Fitting a nanobody to a charged site on a DNA-binding protein

The site on this DNA-binding protein mixes acidic, basic and neutral polar side chains across helices and loops. Such groups are comfortable in water, so a binder that covers them must offer well-placed hydrogen bonds and opposite charges in return.

The target sequence: MNDLMIQMLDQFEAGLMDRTMKVMHVVTDEKYRFPLELNKSQCALMLLGTKDTGTFDERFNCHKDFPRIPNAREKYPRDEVIEWYHKNWQRTVI

The starting nanobody (VHH): EVQLVESGGGLVQAGGSLRLSCVASGIDVEEYSMAWYRQPPGNERDWVATINDRGTYYADSVKGRFTVSRDNAKNTLYLQMNSLEPEDTATYYCWDDDDEIWGQGTLVTVSS

Structure prediction before any mutation:
């Protein structure tokens, strides 16, 4: 009975450790470095590697189809921006 | 508290000129990245121009016609609009990139 209880606790702890490691991998994944909704500076940093909002405006924000969150203070949906860049990056070359 | 107040909008004939002003309080306009946006009737807000310490930036639709500038003594951002077209009709907004603040907007109507 004592040995069975210890064995069940070990199995529970191993299962918890595995779930914890999976969550830690998700949390530390580079794509989660940015929130799902970006302000302009964050969006510039993600796309350009710097908070250059002027270049962001000139290359990206000038396109009417660039993803934006409606009725928000210049907020941008992270994953839709990444997808838009993947499909449209040639349109942003000056 | 940061506040931006736009003015200078009005009715103008095509080919005319207007100068918009954005008076800031609570910030120094020279230290920030500042922008003009416009919202045409029934449409989404469009970026027009940006000014910061790196320079000035313009949407293709206004390049050569509009000039963004600032007067640090008056803490005021300007948009000089020349050769106005009916397509320039919109409510114009001042924007502070760093504080993420809009002004109230000023209406520009360009008649043909």

All structures and binding outcomes here are computational estimates, and none has been measured. Residues are numbered sequentially along each chain, not by an antibody scheme. Each variant carries one nanobody mutation and is compared with the parent sequence, the best design so far, which changes only when a mutation is kept.

Q: Glu100 in CDR3 rests against target Asn39, hydrogen-bonds to it, and forms a salt bridge with target Lys75. Does Glu100 to Trp make binding tighter or looser?

A: Far looser, by prediction. No reliable pose emerges, perhaps because the bulky, neutral indole cannot replace the charge pair.

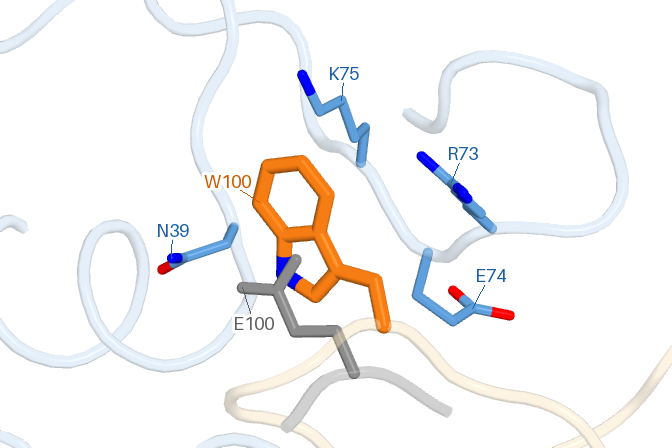
Glu100 to Trp, with the old side chain gray, the new one orange, and target Asn39, Arg73, Glu74 and Lys75 blue. Throughout, dashed lines are the polar contacts of just the one model drawn; the text goes by what most predictions agree on, which may be fewer bonds.

Q: Met34 in CDR1 has no lasting contact with the target. Does Met34 to Leu compromise binding?

A: No, it is a predicted improvement, and Leu34 joins the parent sequence. Leucine makes no lasting contact either, so the interface does not explain the gain, though better packing within the nanobody might.

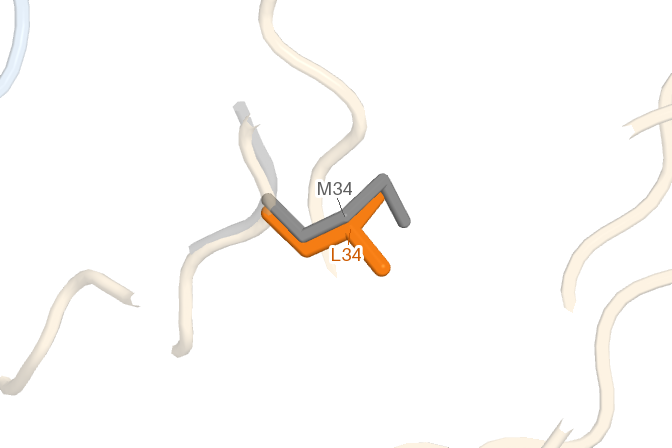
Met34 to Leu, with no target residue near enough to show.

Q: How does Glu100 to Ser rate, replacing the partner of target Asn39 and Lys75?

A: Harmful, by prediction. Serine trades those contacts for a backbone hydrogen bond to target Arg73, apparently too little compensation.

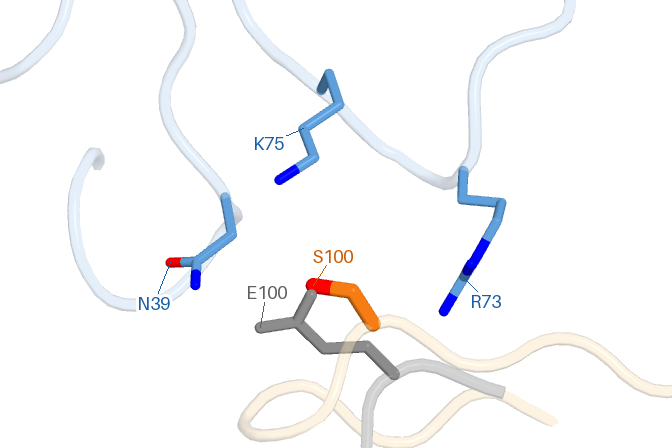
Glu100 to Ser, beside target Asn39, Arg73 and Lys75.

Q: Ser33 in CDR1 hydrogen-bonds to target Thr53. Suppose someone claims that Ser33 to His makes a better binder: agree or disagree?

A: Disagree; it is modelled to bind worse. Histidine only grazes Thr53 and the hydrogen bond is gone, suggesting that a small hydroxyl fits better than a ring.

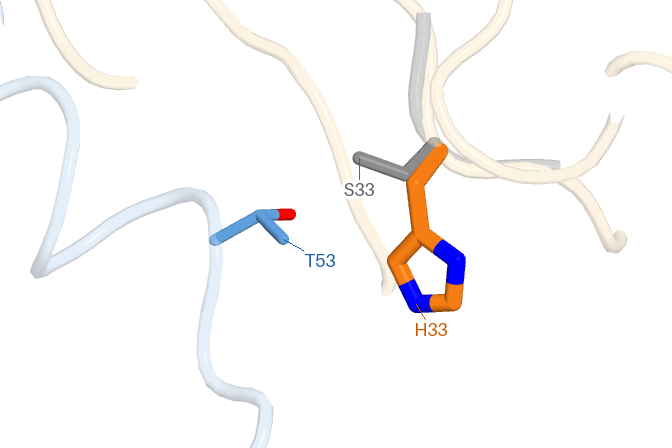
Ser33 to His, beside target Thr53.

Q: Tyr57 in CDR2 lies against target Gly54 and Glu58. Does the Tyr57 to Gly variant hold on more tightly or more loosely?

A: Much more loosely, as computed, and its placement becomes uncertain. Target Gly54 leaves a stretch of helix exposed for a ring to cover, and removing the ring probably forfeits that packing.

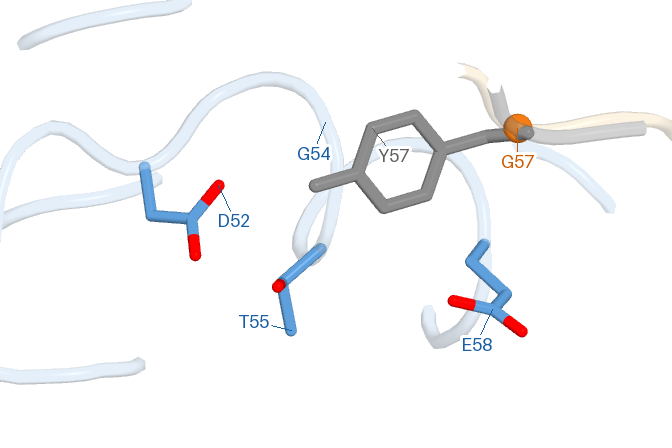
Tyr57 to Gly, with target Asp52, Gly54, Thr55 and Glu58.

Q: Thr50 in CDR2 hydrogen-bonds to target Asp57. Does Thr50 to Ile weaken binding?

A: Yes, severely in the prediction, which finds no convincing complex. Isoleucine is branched like threonine but lacks the hydroxyl, likely leaving the target's carboxylate against hydrocarbon.

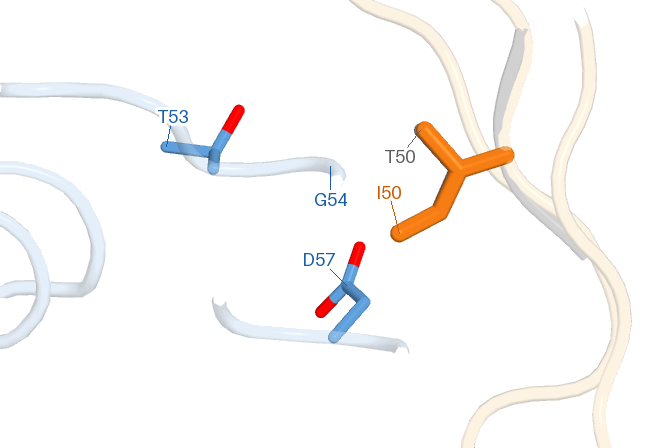
Thr50 to Ile, overlaid on the parent's pose near target Thr53, Gly54 and Asp57.

Q: What is the verdict on Glu100 to Asp, at the position that engages target Asn39 and Lys75?

A: It is expected to be very harmful. Aspartate keeps the Asn39 contacts but loses the salt bridge, presumably because it is one methylene shorter. The contacts do not fully explain why it costs more than serine.

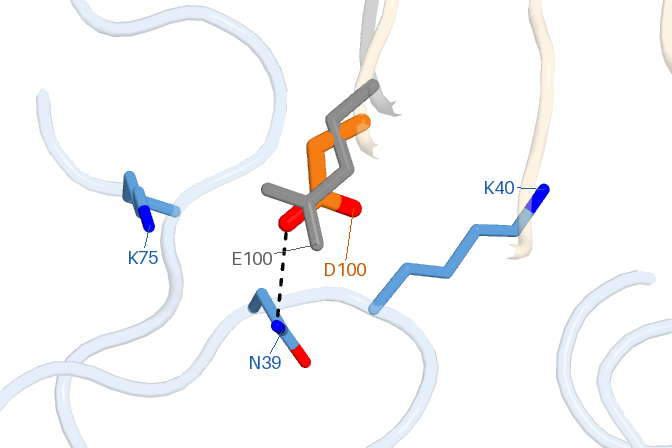
Glu100 to Asp, with target Asn39, Lys40 and Lys75.

Q: Tyr57 to Glu replaces the ring lying on target Gly54 and Glu58. Would you agree or disagree that it binds better?

A: Disagree; predicted binding is far worse, with no dependable pose. The likely causes are lost ring packing and repulsion from target Glu58.

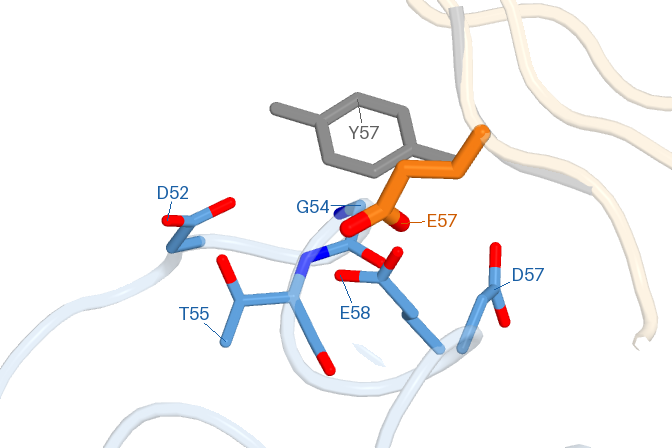
Tyr57 to Glu, overlaid on the parent's pose near target Gly54, Asp57 and Glu58.

Q: Asp97 in CDR3 nestles against the target, forming a salt bridge with its Lys40 and a hydrogen bond with its Thr53, close to the like charge of its Asp57. Does Asp97 to Gly tighten or loosen binding?

A: It greatly loosens computed binding, and no clear docking arrangement remains. The lost bonds seem to outweigh any relief from repulsion.

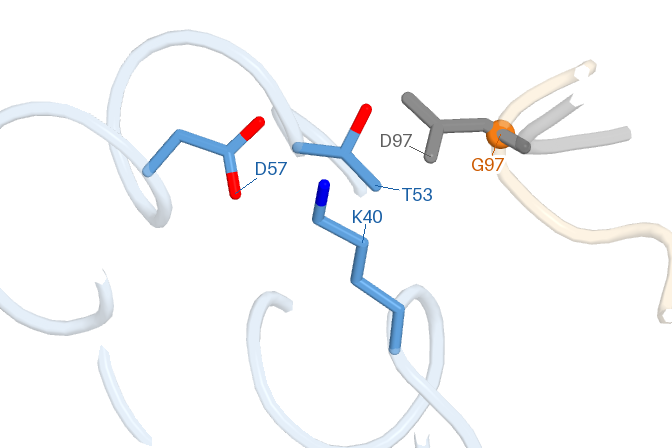
Asp97 to Gly, with target Lys40, Thr53 and Asp57.

Q: Thr50 to Lys puts a positive charge where a hydroxyl bonds to target Asp57. Is binding compromised?

A: Yes, the predicted loss is large, and the variant cannot be placed with confidence. Although its charge is complementary, lysine is probably too long for this space.

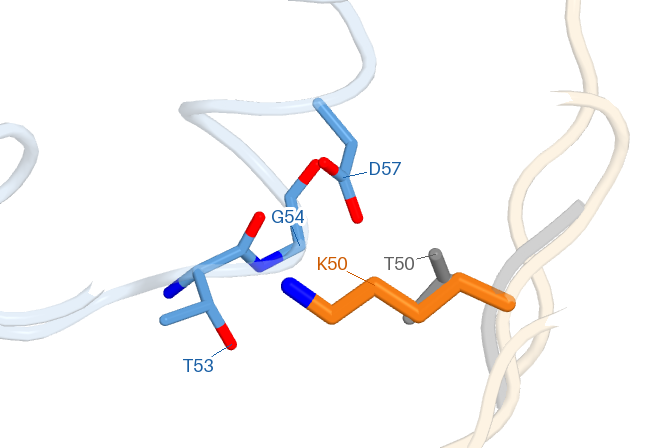
Thr50 to Lys, overlaid on the parent's pose near target Thr53, Gly54 and Asp57.

Q: How would you rate Ser33 to Ile, at the residue that hydrogen-bonds to target Thr53?

A: Very harmful, as modelled, with no trustworthy pose. Isoleucine's side chain cannot form that bond, and its branched bulk may crowd the site.

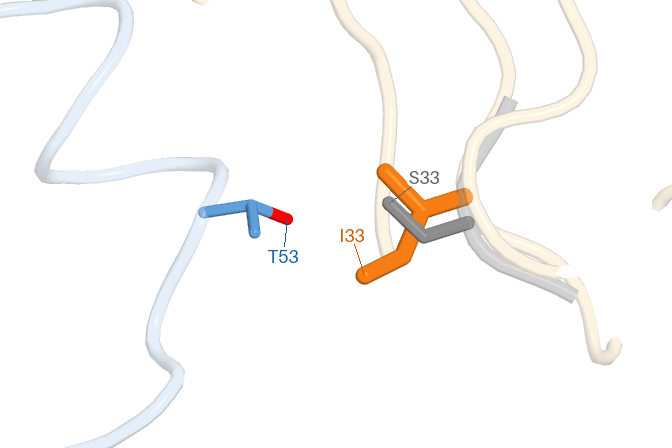
Ser33 to Ile, next to target Thr53.

Q: Asp99 in CDR3 makes no persistent target contact. The claim is that Asp99 to Asn binds better: agree or disagree?

A: Agree; predicted binding improves, and the parent sequence now carries Asn99 alongside Leu34. Asparagine gains no persistent contact, so the cause is unclear. Removing a charge from this very acidic loop may reduce repulsion within it.

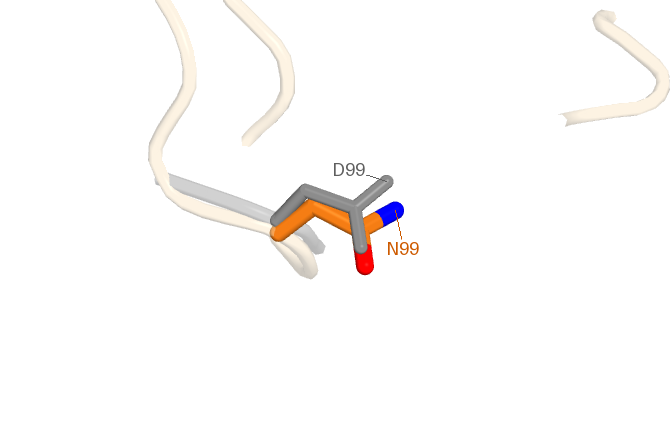
Asp99 to Asn, with no target residue close enough to appear.

Q: Is binding tighter or looser with Asp97 to Ser, which changes the partner of target Lys40 and Thr53?

A: Far looser, the prediction says, and the pose is unresolved. Serine can form hydrogen bonds, but lacks the negative charge that Lys40 appears to need.

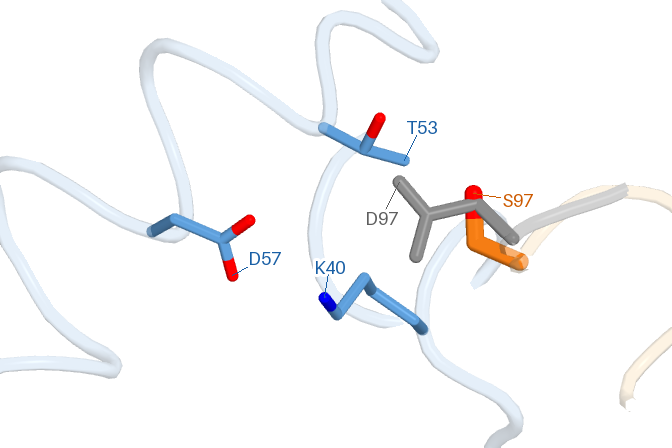
Asp97 to Ser, beside target Lys40, Thr53 and Asp57.

Q: Asp97 to Leu sets a similarly shaped side chain at that same contact with target Lys40 and Thr53. Does binding suffer?

A: Yes, computed binding drops sharply, with no credible complex. Taken with glycine and serine, this suggests that the carboxylate itself matters.

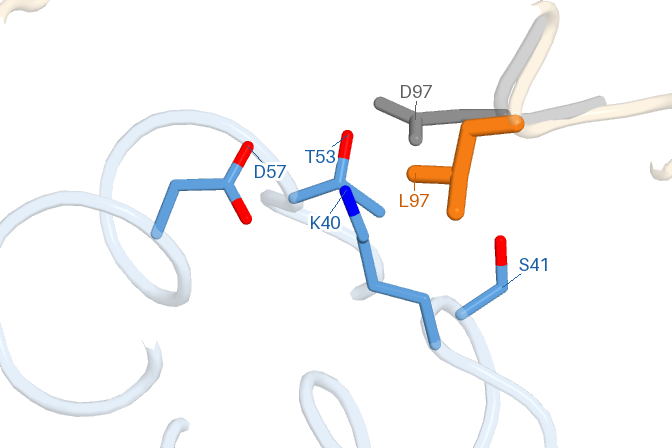
Asp97 to Leu, overlaid on the parent's pose near target Lys40, Ser41, Thr53 and Asp57.

Q: Arg54 in CDR2 leans on target Asp52 and forms a salt bridge with it. How does Arg54 to Tyr rate?

A: Harmful, by prediction. Tyrosine still rests against Asp52, so the missing charge pair is the likely cost.

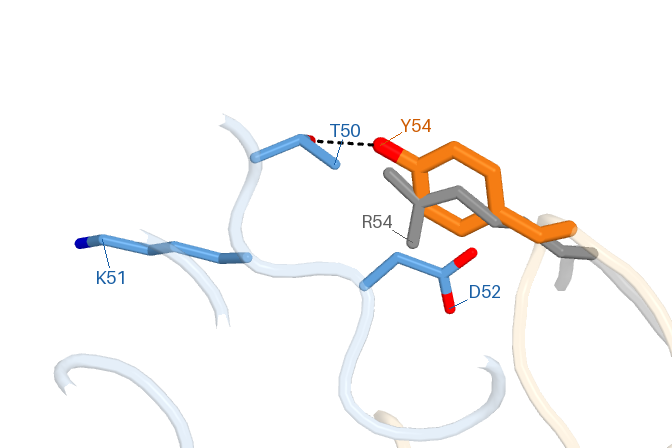
Arg54 to Tyr, with target Thr50, Lys51 and Asp52.

Q: Thr50 to Ile replaces the hydroxyl bonded to target Asp57, this time with Asn99 present. Agree or disagree that it betters the parent sequence?

A: Disagree; modelled binding is again far worse, without a settled pose. The CDR3 mutation apparently does not make this hydrogen bond dispensable.

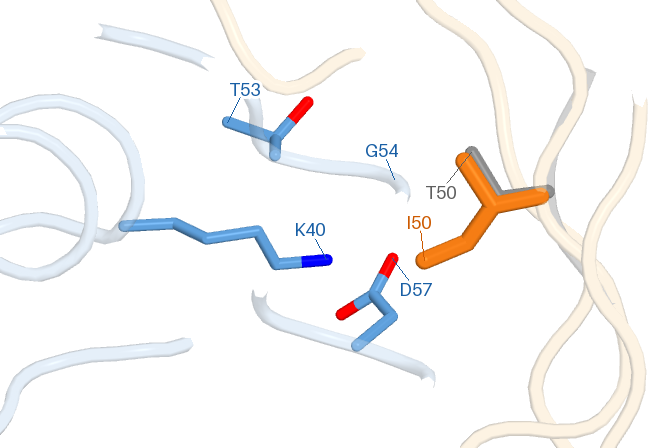
Thr50 to Ile, overlaid on the parent's pose near target Lys40, Thr53, Gly54 and Asp57.

Q: Tyr57 now covers target Thr55 as well as Gly54 and Glu58. Does Tyr57 to Arg bind more tightly or more loosely?

A: More loosely, as predicted. Arginine still touches Gly54 and Glu58, hydrogen-bonds to Thr55 and forms a salt bridge with Glu58, while nanobody Glu100 gains one with target Arg73. These contacts do not explain the decline, but a flexible, strongly hydrated side chain may cost more to pin down than a ring.

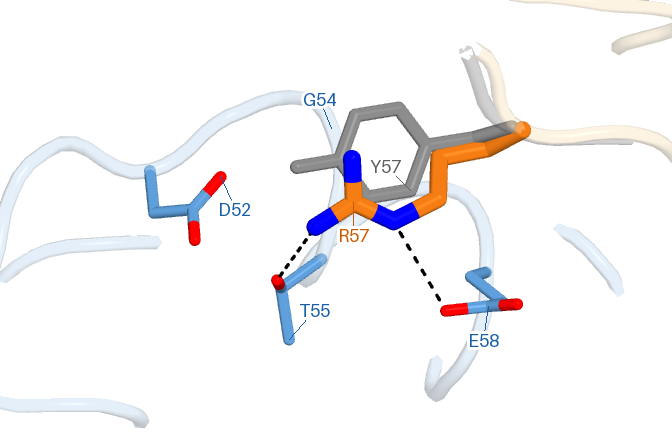
Tyr57 to Arg, with target Asp52, Gly54, Thr55 and Glu58.

Q: Does Glu100 to Leu, at the contact with target Asn39 and Lys75, compromise binding?

A: Yes, heavily in the prediction, leaving no reliable bound structure. Leucine's side chain offers neither hydrogen bond nor charge. No replacement tried here shows the Lys75 salt bridge, which plausibly accounts for their shared decline.

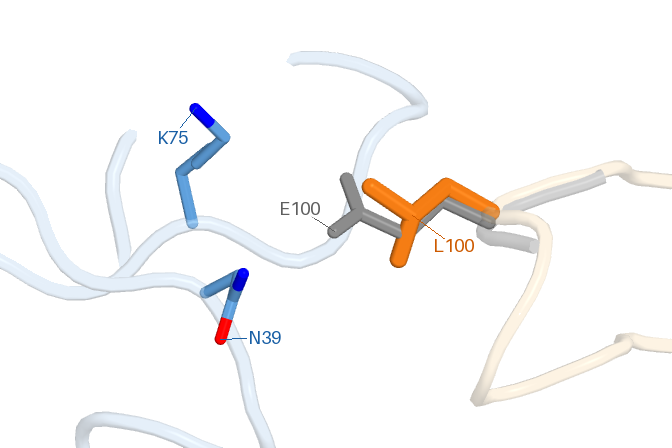
Glu100 to Leu, beside target Asn39 and Lys75.

The best design overall combines Met34 to Leu with Asp99 to Asn: EVQLVESGGGLVQAGGSLRLSCVASGIDVEEYSLAWYRQPPGNERDWVATINDRGTYYADSVKGRFTVSRDNAKNTLYLQMNSLEPEDTATYYCWDDDNEIWGQGTLVTVSS

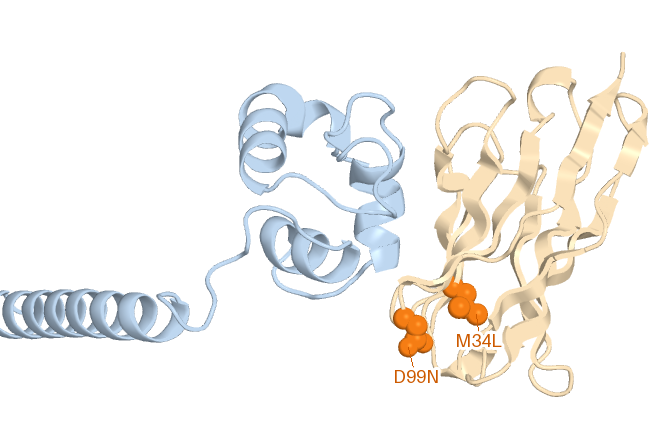
The final complex, with the target pale blue, the nanobody pale orange and the mutated side chains as orange spheres.

This design is predicted to bind far better than the starting nanobody, with moderate confidence in its interface. Both gains come from positions without steady target contact, whereas every mutation tried at a contacting residue lowers predicted binding.

Part of the modelled interface goes untested. Nanobody Tyr37 hydrogen-bonds to target Lys40, Asn61 and Glu74, and nanobody Trp47 lies over target Asp57, Glu58 and Cys62. The nanobody's Trp95 and Trp102 cover target Arg73 and Glu74, while its Asp46 and Lys63 pair with target Lys64 and Glu58, respectively.

At the tested positions, the predictions favor opposite charges with suitable reach: Asp97 for target Lys40, Glu100 for target Lys75 and Arg54 for target Asp52. They favor small hydroxyls, Ser33 and Thr50, facing target Thr53 and Asp57, and the aromatic Tyr57 over the helix at target Gly54, with Leu34 and Asn99 retained. They argue against swapping polar partners for hydrophobic ones, shortening or neutralizing the contacting acids, enlarging the small hydroxyl residues, or trading the ring for glycine or a charge.